Minibinder design against a Cryobacterium HAD domain-containing protein

Target, a HAD domain-containing protein from an unclassified Cryobacterium (possibly one domain of it): MRARLYLDVDGVLNARNAKFIWGEATSTSMTIHHPGGYTDDFTIHWAPDLILALDVLRTKFDVELVWLTTWNENNFVLSHLVPTLQGLAGGRVLPYDPPFSPVIEASGWWKGRGLIKDQAASPTPFIWIDDQEVSLHGQKILTKTTGTPSLLIPTSPIAGLTPEHVEQMSEWLEGLPDDAKTN

Starting binder, 68 residues: SDDSGLSPADKEYLSNVVYLAYLFTLALKEAGDKEGFDRALADYIEFIDFLDDESYRIGQVYAKELLQ

In silico complex, binder last:
Amino acid sequence: MRARLYLDVDGVLNARNAKFIWGEATSTSMTIHHPGGYTDDFTIHWAPDLILALDVLRTKFDVELVWLTTWNENNFVLSHLVPTLQGLAGGRVLPYDPPFSPVIEASGWWKGRGLIKDQAASPTPFIWIDDQEVSLHGQKILTKTTGTPSLLIPTSPIAGLTPEHVEQMSEWLEGLPDDAKTN
Amino acid sequence: SDDSGLSPADKEYLSNVVYLAYLFTLALKEAGDKEGFDRALADYIEFIDFLDDESYRIGQVYAKELLQ
């Protein structure tokens, strides 16, 4: 694999203004089934063209998809989200390991911690896309991952990931040395 | 100076998270919930280490108070 994509969902793939950004978007309601039988209802707003663009990018550049999102809880990202999107199949699910403290959990900090651990175990050039965490913690992540090329993309939670962001990702991936992943 | 890349709003948000996390941890200590306190304190210490230098320094003052 040439690079790794750490991908959030809410404020990235799921964004209120996806239609205005991509021209066409879908609102999908789903019921999340928790262990123990309790359910939650969610509605997501997402653009099929974004999903396709990311799958094209994954194939073209041999990018490993890694889910880094609260949807990792109970593997909901693979069991509920991905079937809905009808794309972005596979992808490695990082552990859902929120802090005990509710206020720290709400800040989303555990995502940066998970990324650092994953890079320490298997360093590879990476893109990190997140609406909150890249803005809050991105500079610290850079200091913790020196020696590994990276692209950090903070999104607007309302716009999500845009065609301009995907172009930026493609250009960045084009610029990677062909042998970066073989060492 | 602040070369963290954080906006003023993000710095204020993180500062508020630090303070509220401190209050949560203190409440567990005062309630005598030793297991909860130990878990919340571990989270708190790890979290402040992730912050910009100024937020970290403020967080350390609270950490010292929690350990008394």

The site comprised a target loop, Pro99 to Ser101, and helical stretches within Pro102 to Ile116 and Leu136 to Lys144. The starting binder's first helix lay against the target's Phe100 to Ile104, Ser107 and Leu136. Its second helix ran from the target's Pro99 and Phe100 past Trp109 and Arg113 to Lys140 and Ile141. All structures and outcomes here were computed by prediction, and none was measured in an assay. Each candidate changed one binder residue in the running best, initially the starting design.

1. Arg39→Val. The binder's Arg39, in the second helix, lay against the target's Phe100. The candidate ranked worse. Valine still reached Phe100, but binder residues Ala40 and Asp43 lost their packing there, and Val17 left the target's Ile104. A new hydrogen bond from the binder's Tyr13 to Gln132 did not compensate. A β-branched residue may suit this helical position poorly.

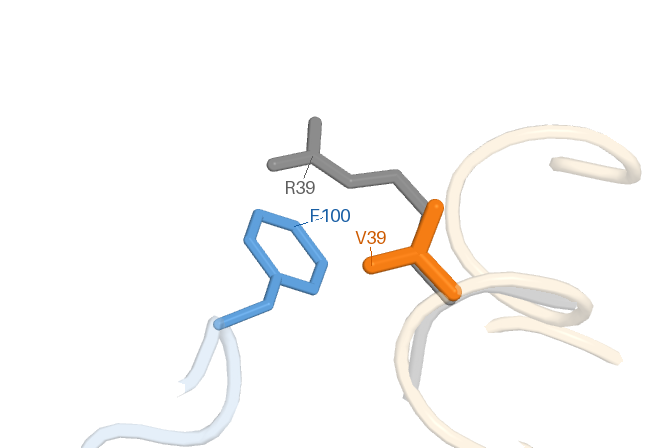
Arg39→Val beside the target's Phe100, with the old side chain gray, the new one orange and target residues blue. These views use one predicted model apiece and draw its polar contacts as dashes; the discussion ignores those that don't recur across predictions.

2. Gly36→Arg. Gly36, in the second helix, only grazed the target's Phe100. The candidate scored about level with the running best and was not kept. Arginine did pack against the ring, but this extra contact apparently added little.

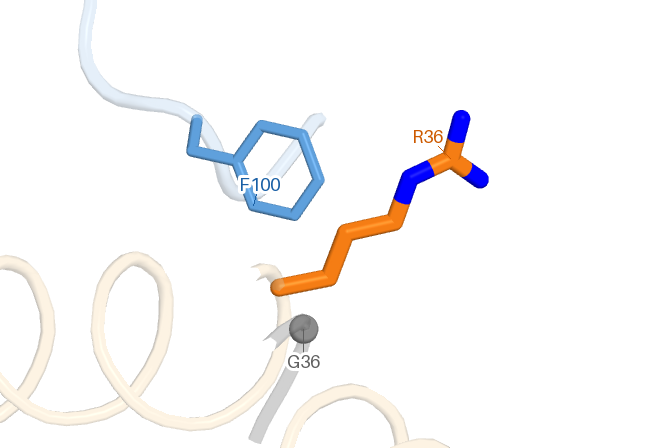
Gly36→Arg with the target's Phe100.

3. Tyr13→Glu. In the first helix, Tyr13 rested on the target's Ser107 and Leu136. Predicted binding was essentially unchanged, and tyrosine stayed. Glutamate held Leu136 but not Ser107, and the binder's Val17 lost Ile104. The aromatic ring thus seemed dispensable in this design.

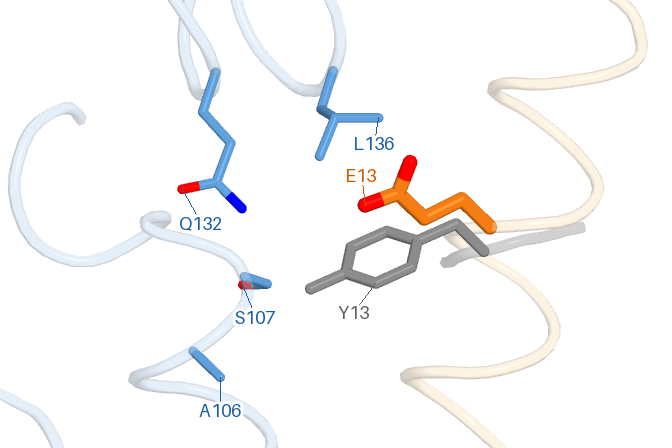
Tyr13→Glu with the target's Ala106, Ser107, Gln132 and Leu136.

4. Asp43→Pro. From the second helix, Asp43 packed against the target's Pro99 and Phe100 and hydrogen-bonded to the backbone of Phe100 and Ser101. The change was predicted to impair binding. Proline touched only Pro99, while the binder's Tyr13 lost Ser107 and its Phe50 lost Lys140. Both the missing hydrogen bonds and proline's tendency to distort a helix probably mattered.

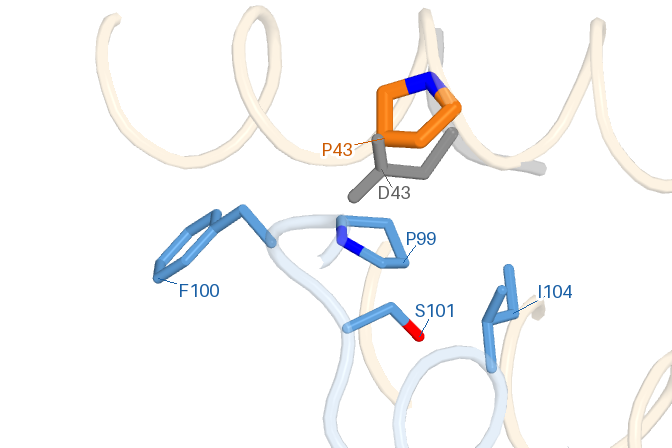
Asp43→Pro with the target's Pro99, Phe100, Ser101 and Ile104.

5. Ala40→Leu. Ala40, also in the second helix, sat against the target's Phe100. This candidate scored below the running best. Leucine touched Phe100 and Ser101, but the binder's Phe24 lost both and picked up Val103. The larger side chain likely crowded its neighbour off the target loop.

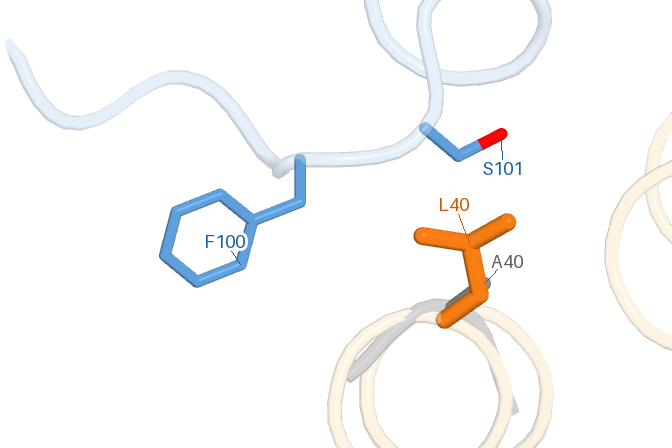
Ala40→Leu with the target's Phe100 and Ser101.

6. Phe50→His. Phe50, at the end of the second helix, lay among the target's Trp109, Ile116, His137, Lys140 and Ile141. The ranking hardly moved, and the change was set aside. Histidine lost Ile116 and His137 but held the rest, suggesting that a smaller, more polar ring could supply the essential packing.

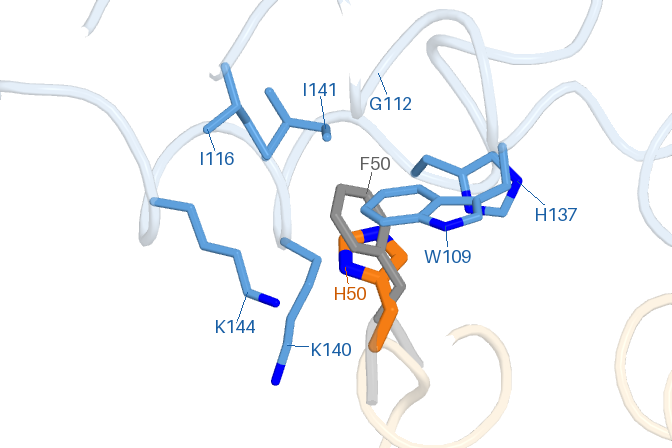
Phe50→His with the target's Trp109, Gly112, Ile116, His137, Lys140, Ile141 and Lys144.

7. Arg39→Gly. This removed the second-helix side chain that leaned on the target's Phe100. The result ranked worse. Glycine scarcely reached the ring; the binder's Ala40 also lost Phe100, Asp43 lost its hydrogen bond to Ser101, and Phe50 lost Lys140. Glycine and valine both favor helices less than arginine does, so either may have unsettled this segment.

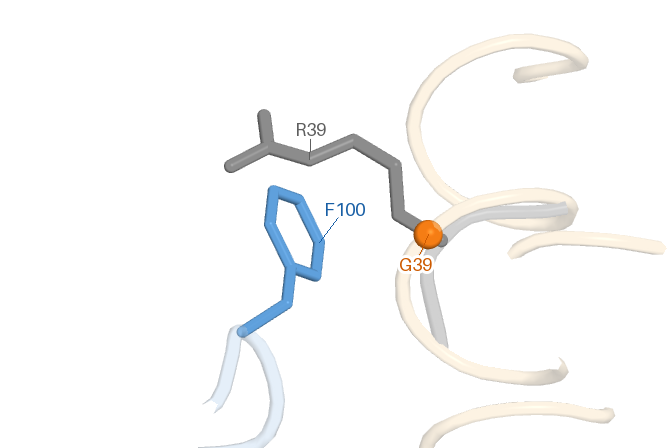
Arg39→Gly with the target's Phe100.

8. Phe50→Trp. The original ring occupied the pocket lined by the target's Trp109, Ile116, His137, Lys140 and Ile141. The change was predicted to improve binding, and this candidate became the running best. Tryptophan kept those contacts, added Gly112, Arg113 and Lys144, and formed a hydrogen bond to His137 and a backbone hydrogen bond to Lys140. The broad indole probably filled the pocket more completely while offering a polar NH.

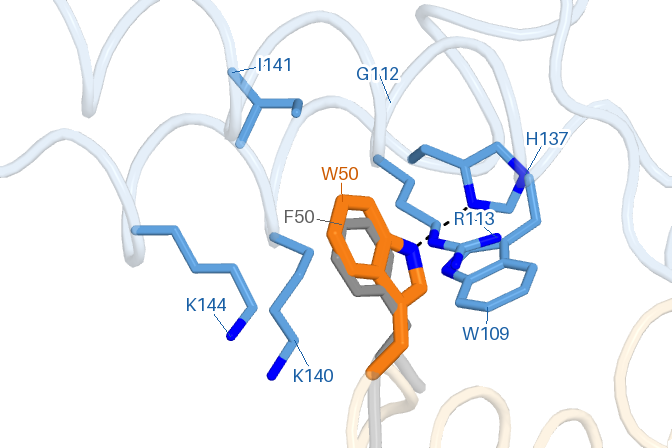
Phe50→Trp with the target's Trp109, Gly112, Arg113, His137, Lys140, Ile141 and Lys144.

9. Tyr13→His. The first-helix tyrosine touched the target's Ser107 and Leu136. With histidine, the design scored below the running best. Only the Leu136 contact remained, but glutamate had lost Ser107 without penalty in the earlier background, so the contacts did not explain the drop.

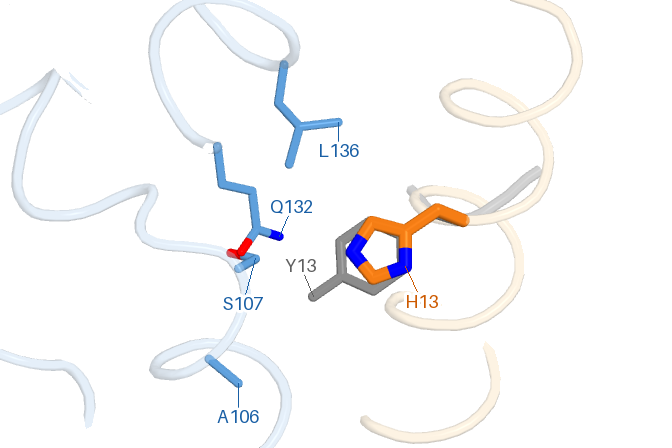
Tyr13→His with the target's Ala106, Ser107, Gln132 and Leu136.

10. Asp10→Asn. Asp10, early in the first helix, packed against the target's Leu136. The candidate ranked about the same and was not carried forward. Asparagine made the same contact, which suggested that the negative charge mattered little.

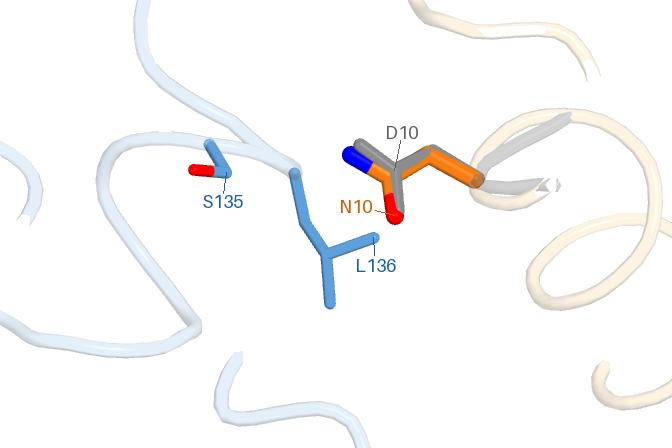
Asp10→Asn with the target's Ser135 and Leu136.

11. Leu6→Tyr. Leu6, in the loop before the first helix, touched the target's Leu136. This candidate ranked better and took over as the running best, retaining Trp50. Tyrosine packed against His137 and Lys140 and hydrogen-bonded to His137, while the binder's Ser4 gained a backbone hydrogen bond to Lys140. Trp50 lost its His137 contacts in this model. A longer, hydroxyl-bearing ring plausibly tied the loop to this polar patch better than leucine could.

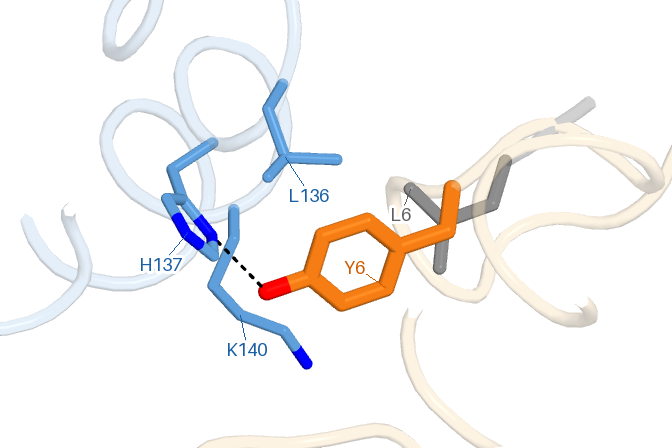
Leu6→Tyr, with the old binder laid onto the new pose, beside the target's Leu136, His137 and Lys140.

12. Leu14→Phe. In the first helix, Leu14 lay against the target's Leu136. Phenylalanine was predicted to impair binding. It kept Leu136 and added His137, so lost contacts were not the explanation. The rigid ring may have fitted awkwardly near the binder's Tyr6 and Trp50.

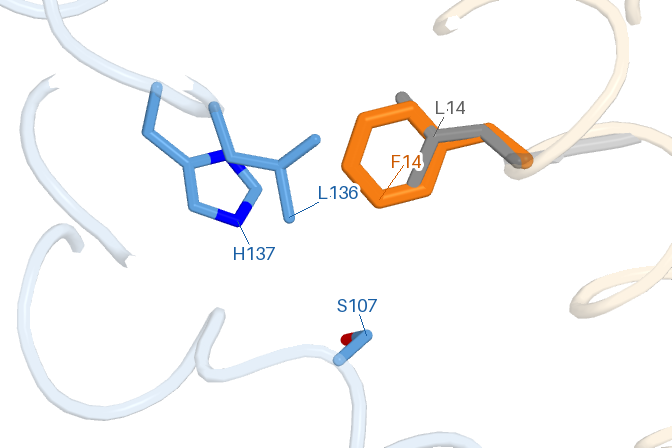
Leu14→Phe with the target's Ser107, Leu136 and His137.

13. Val17→Trp. Val17, midway along the first helix, nestled against the target's Val103 and Ile104. The candidate ranked far worse. Tryptophan kept Val103 but traded Ile104 for Ala106 and Ser107, and the binder's Phe47 gained Ser107. The indole was probably too large for this close hydrophobic fit between helices.

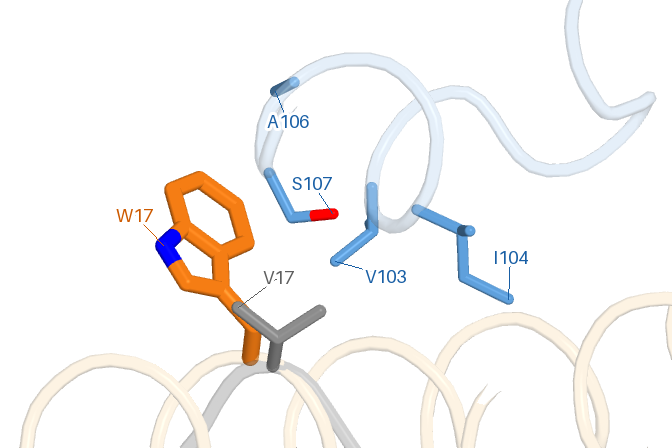
Val17→Trp with the target's Val103, Ile104, Ala106 and Ser107.

14. Gly36→Arg. This change was repeated with Tyr6 and Trp50 present, where glycine still made only marginal contact with the target's Phe100. It made no clear difference to predicted binding, and glycine stayed. Arginine again reached the ring, suggesting that more coverage from this side was of little value.

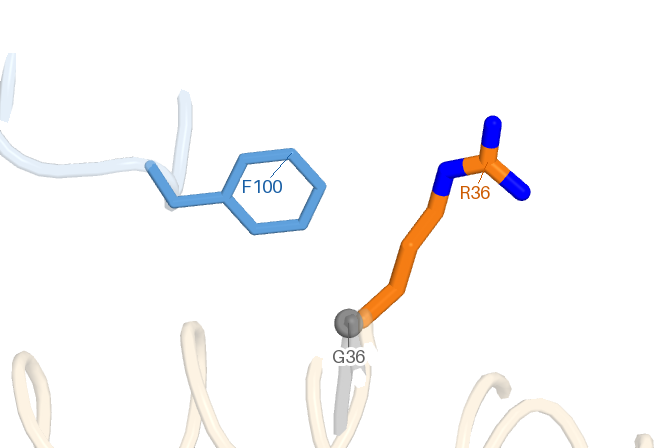
Gly36→Arg in the later background, with the target's Phe100.

15. Leu51→Pro. Leu51, in the loop after the second helix, just brushed the target's Lys140. The candidate scored above the running best and replaced it, keeping Tyr6 and Trp50. Pro51 made a backbone hydrogen bond to Lys140, presumably through its carbonyl, while Trp50 lost its packing against Arg113. Proline may have stiffened the helix exit in a shape that suited this bond.

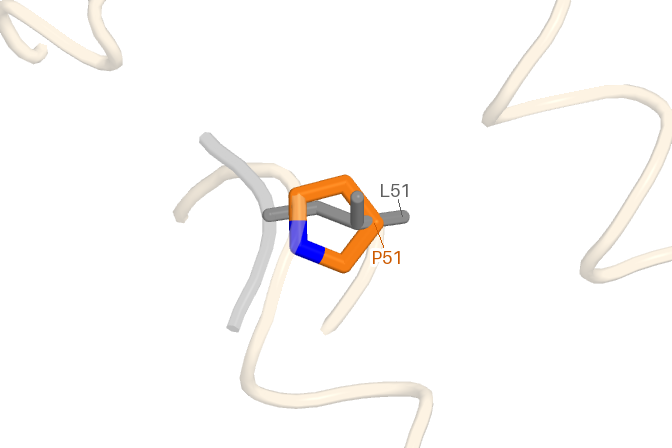
Leu51→Pro, with no target residue near enough to be drawn.

16. Leu14→Phe. With Pro51 in place, Leu14 only skimmed the target's Ser107 and His137. The substitution ranked worse. Phenylalanine packed against Leu136 and His137, but the binder's Tyr6 lost its packing on His137 and Val17 lost Ser107. As before, the ring's bulk may have disturbed its neighbours.

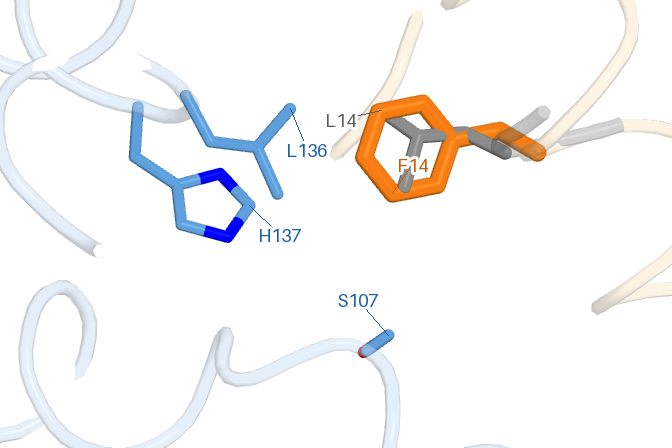
Leu14→Phe in the later background, with the target's Ser107, Leu136 and His137.

17. Leu28→Met. Leu28, late in the first helix, lay at the edge of contact with the target's Phe100. The candidate scored about even with the running best and was not adopted. Methionine packed against the ring, but, as at position 36, the added contact seemed to count for little.

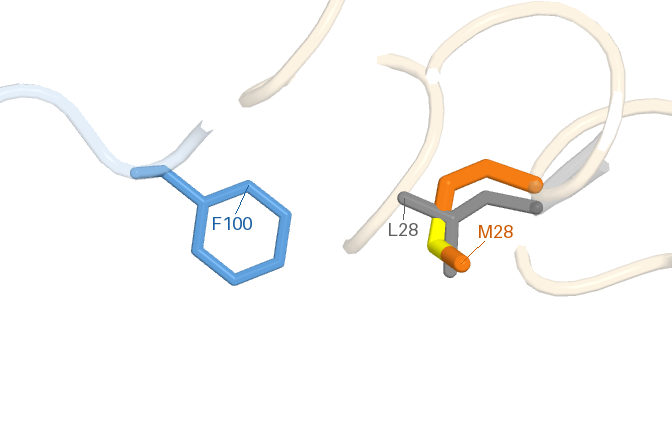
Leu28→Met with the target's Phe100.

The overall best was candidate 15, carrying Leu6→Tyr + Phe50→Trp + Leu51→Pro. It ranked far better than the start, with a confidently predicted interface in which both Tyr6 and Trp50 hydrogen-bonded to the target's His137.

Final binder: SDDSGYSPADKEYLSNVVYLAYLFTLALKEAGDKEGFDRALADYIEFIDWPDDESYRIGQVYAKELLQ

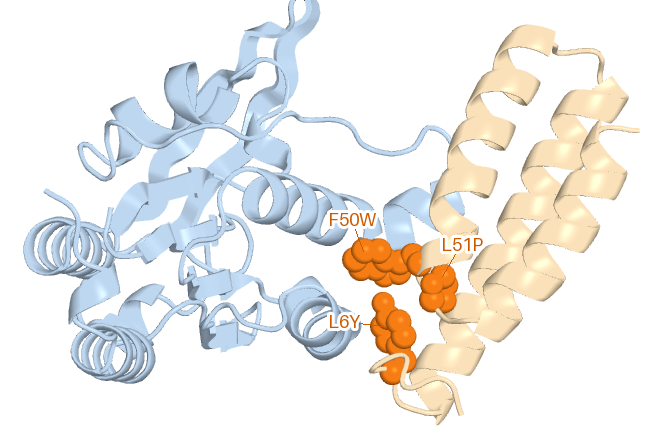
The final complex, with the target pale blue, the binder pale orange and side chains that differ from the start as orange spheres.

The predictions favored building on the target's pocket between Trp109 and Ile141 and its polar rim at His137 and Lys140. There the binder did best with a large aromatic able to hydrogen-bond at position 50, tyrosine at 6 and proline in the loop at 51. Elsewhere they favored keeping the existing fit: compact Val17 against the target's Val103 and Ile104, small Ala40 and helix-friendly Arg39 against Phe100, and Asp43 bonding to the loop backbone. The binder's Leu20, Ala21, Phe24 and Phe47 also supplied hydrophobic packing, and Glu46 formed a salt bridge with the target's Arg113, but these positions were never varied.

The predictions argued against bulkier residues at binder positions 14, 17 and 40, valine or glycine at 39, proline within the helix at 43, and histidine at 13. Extra contact with the target's Phe100 from positions 28 or 36 brought no predicted benefit.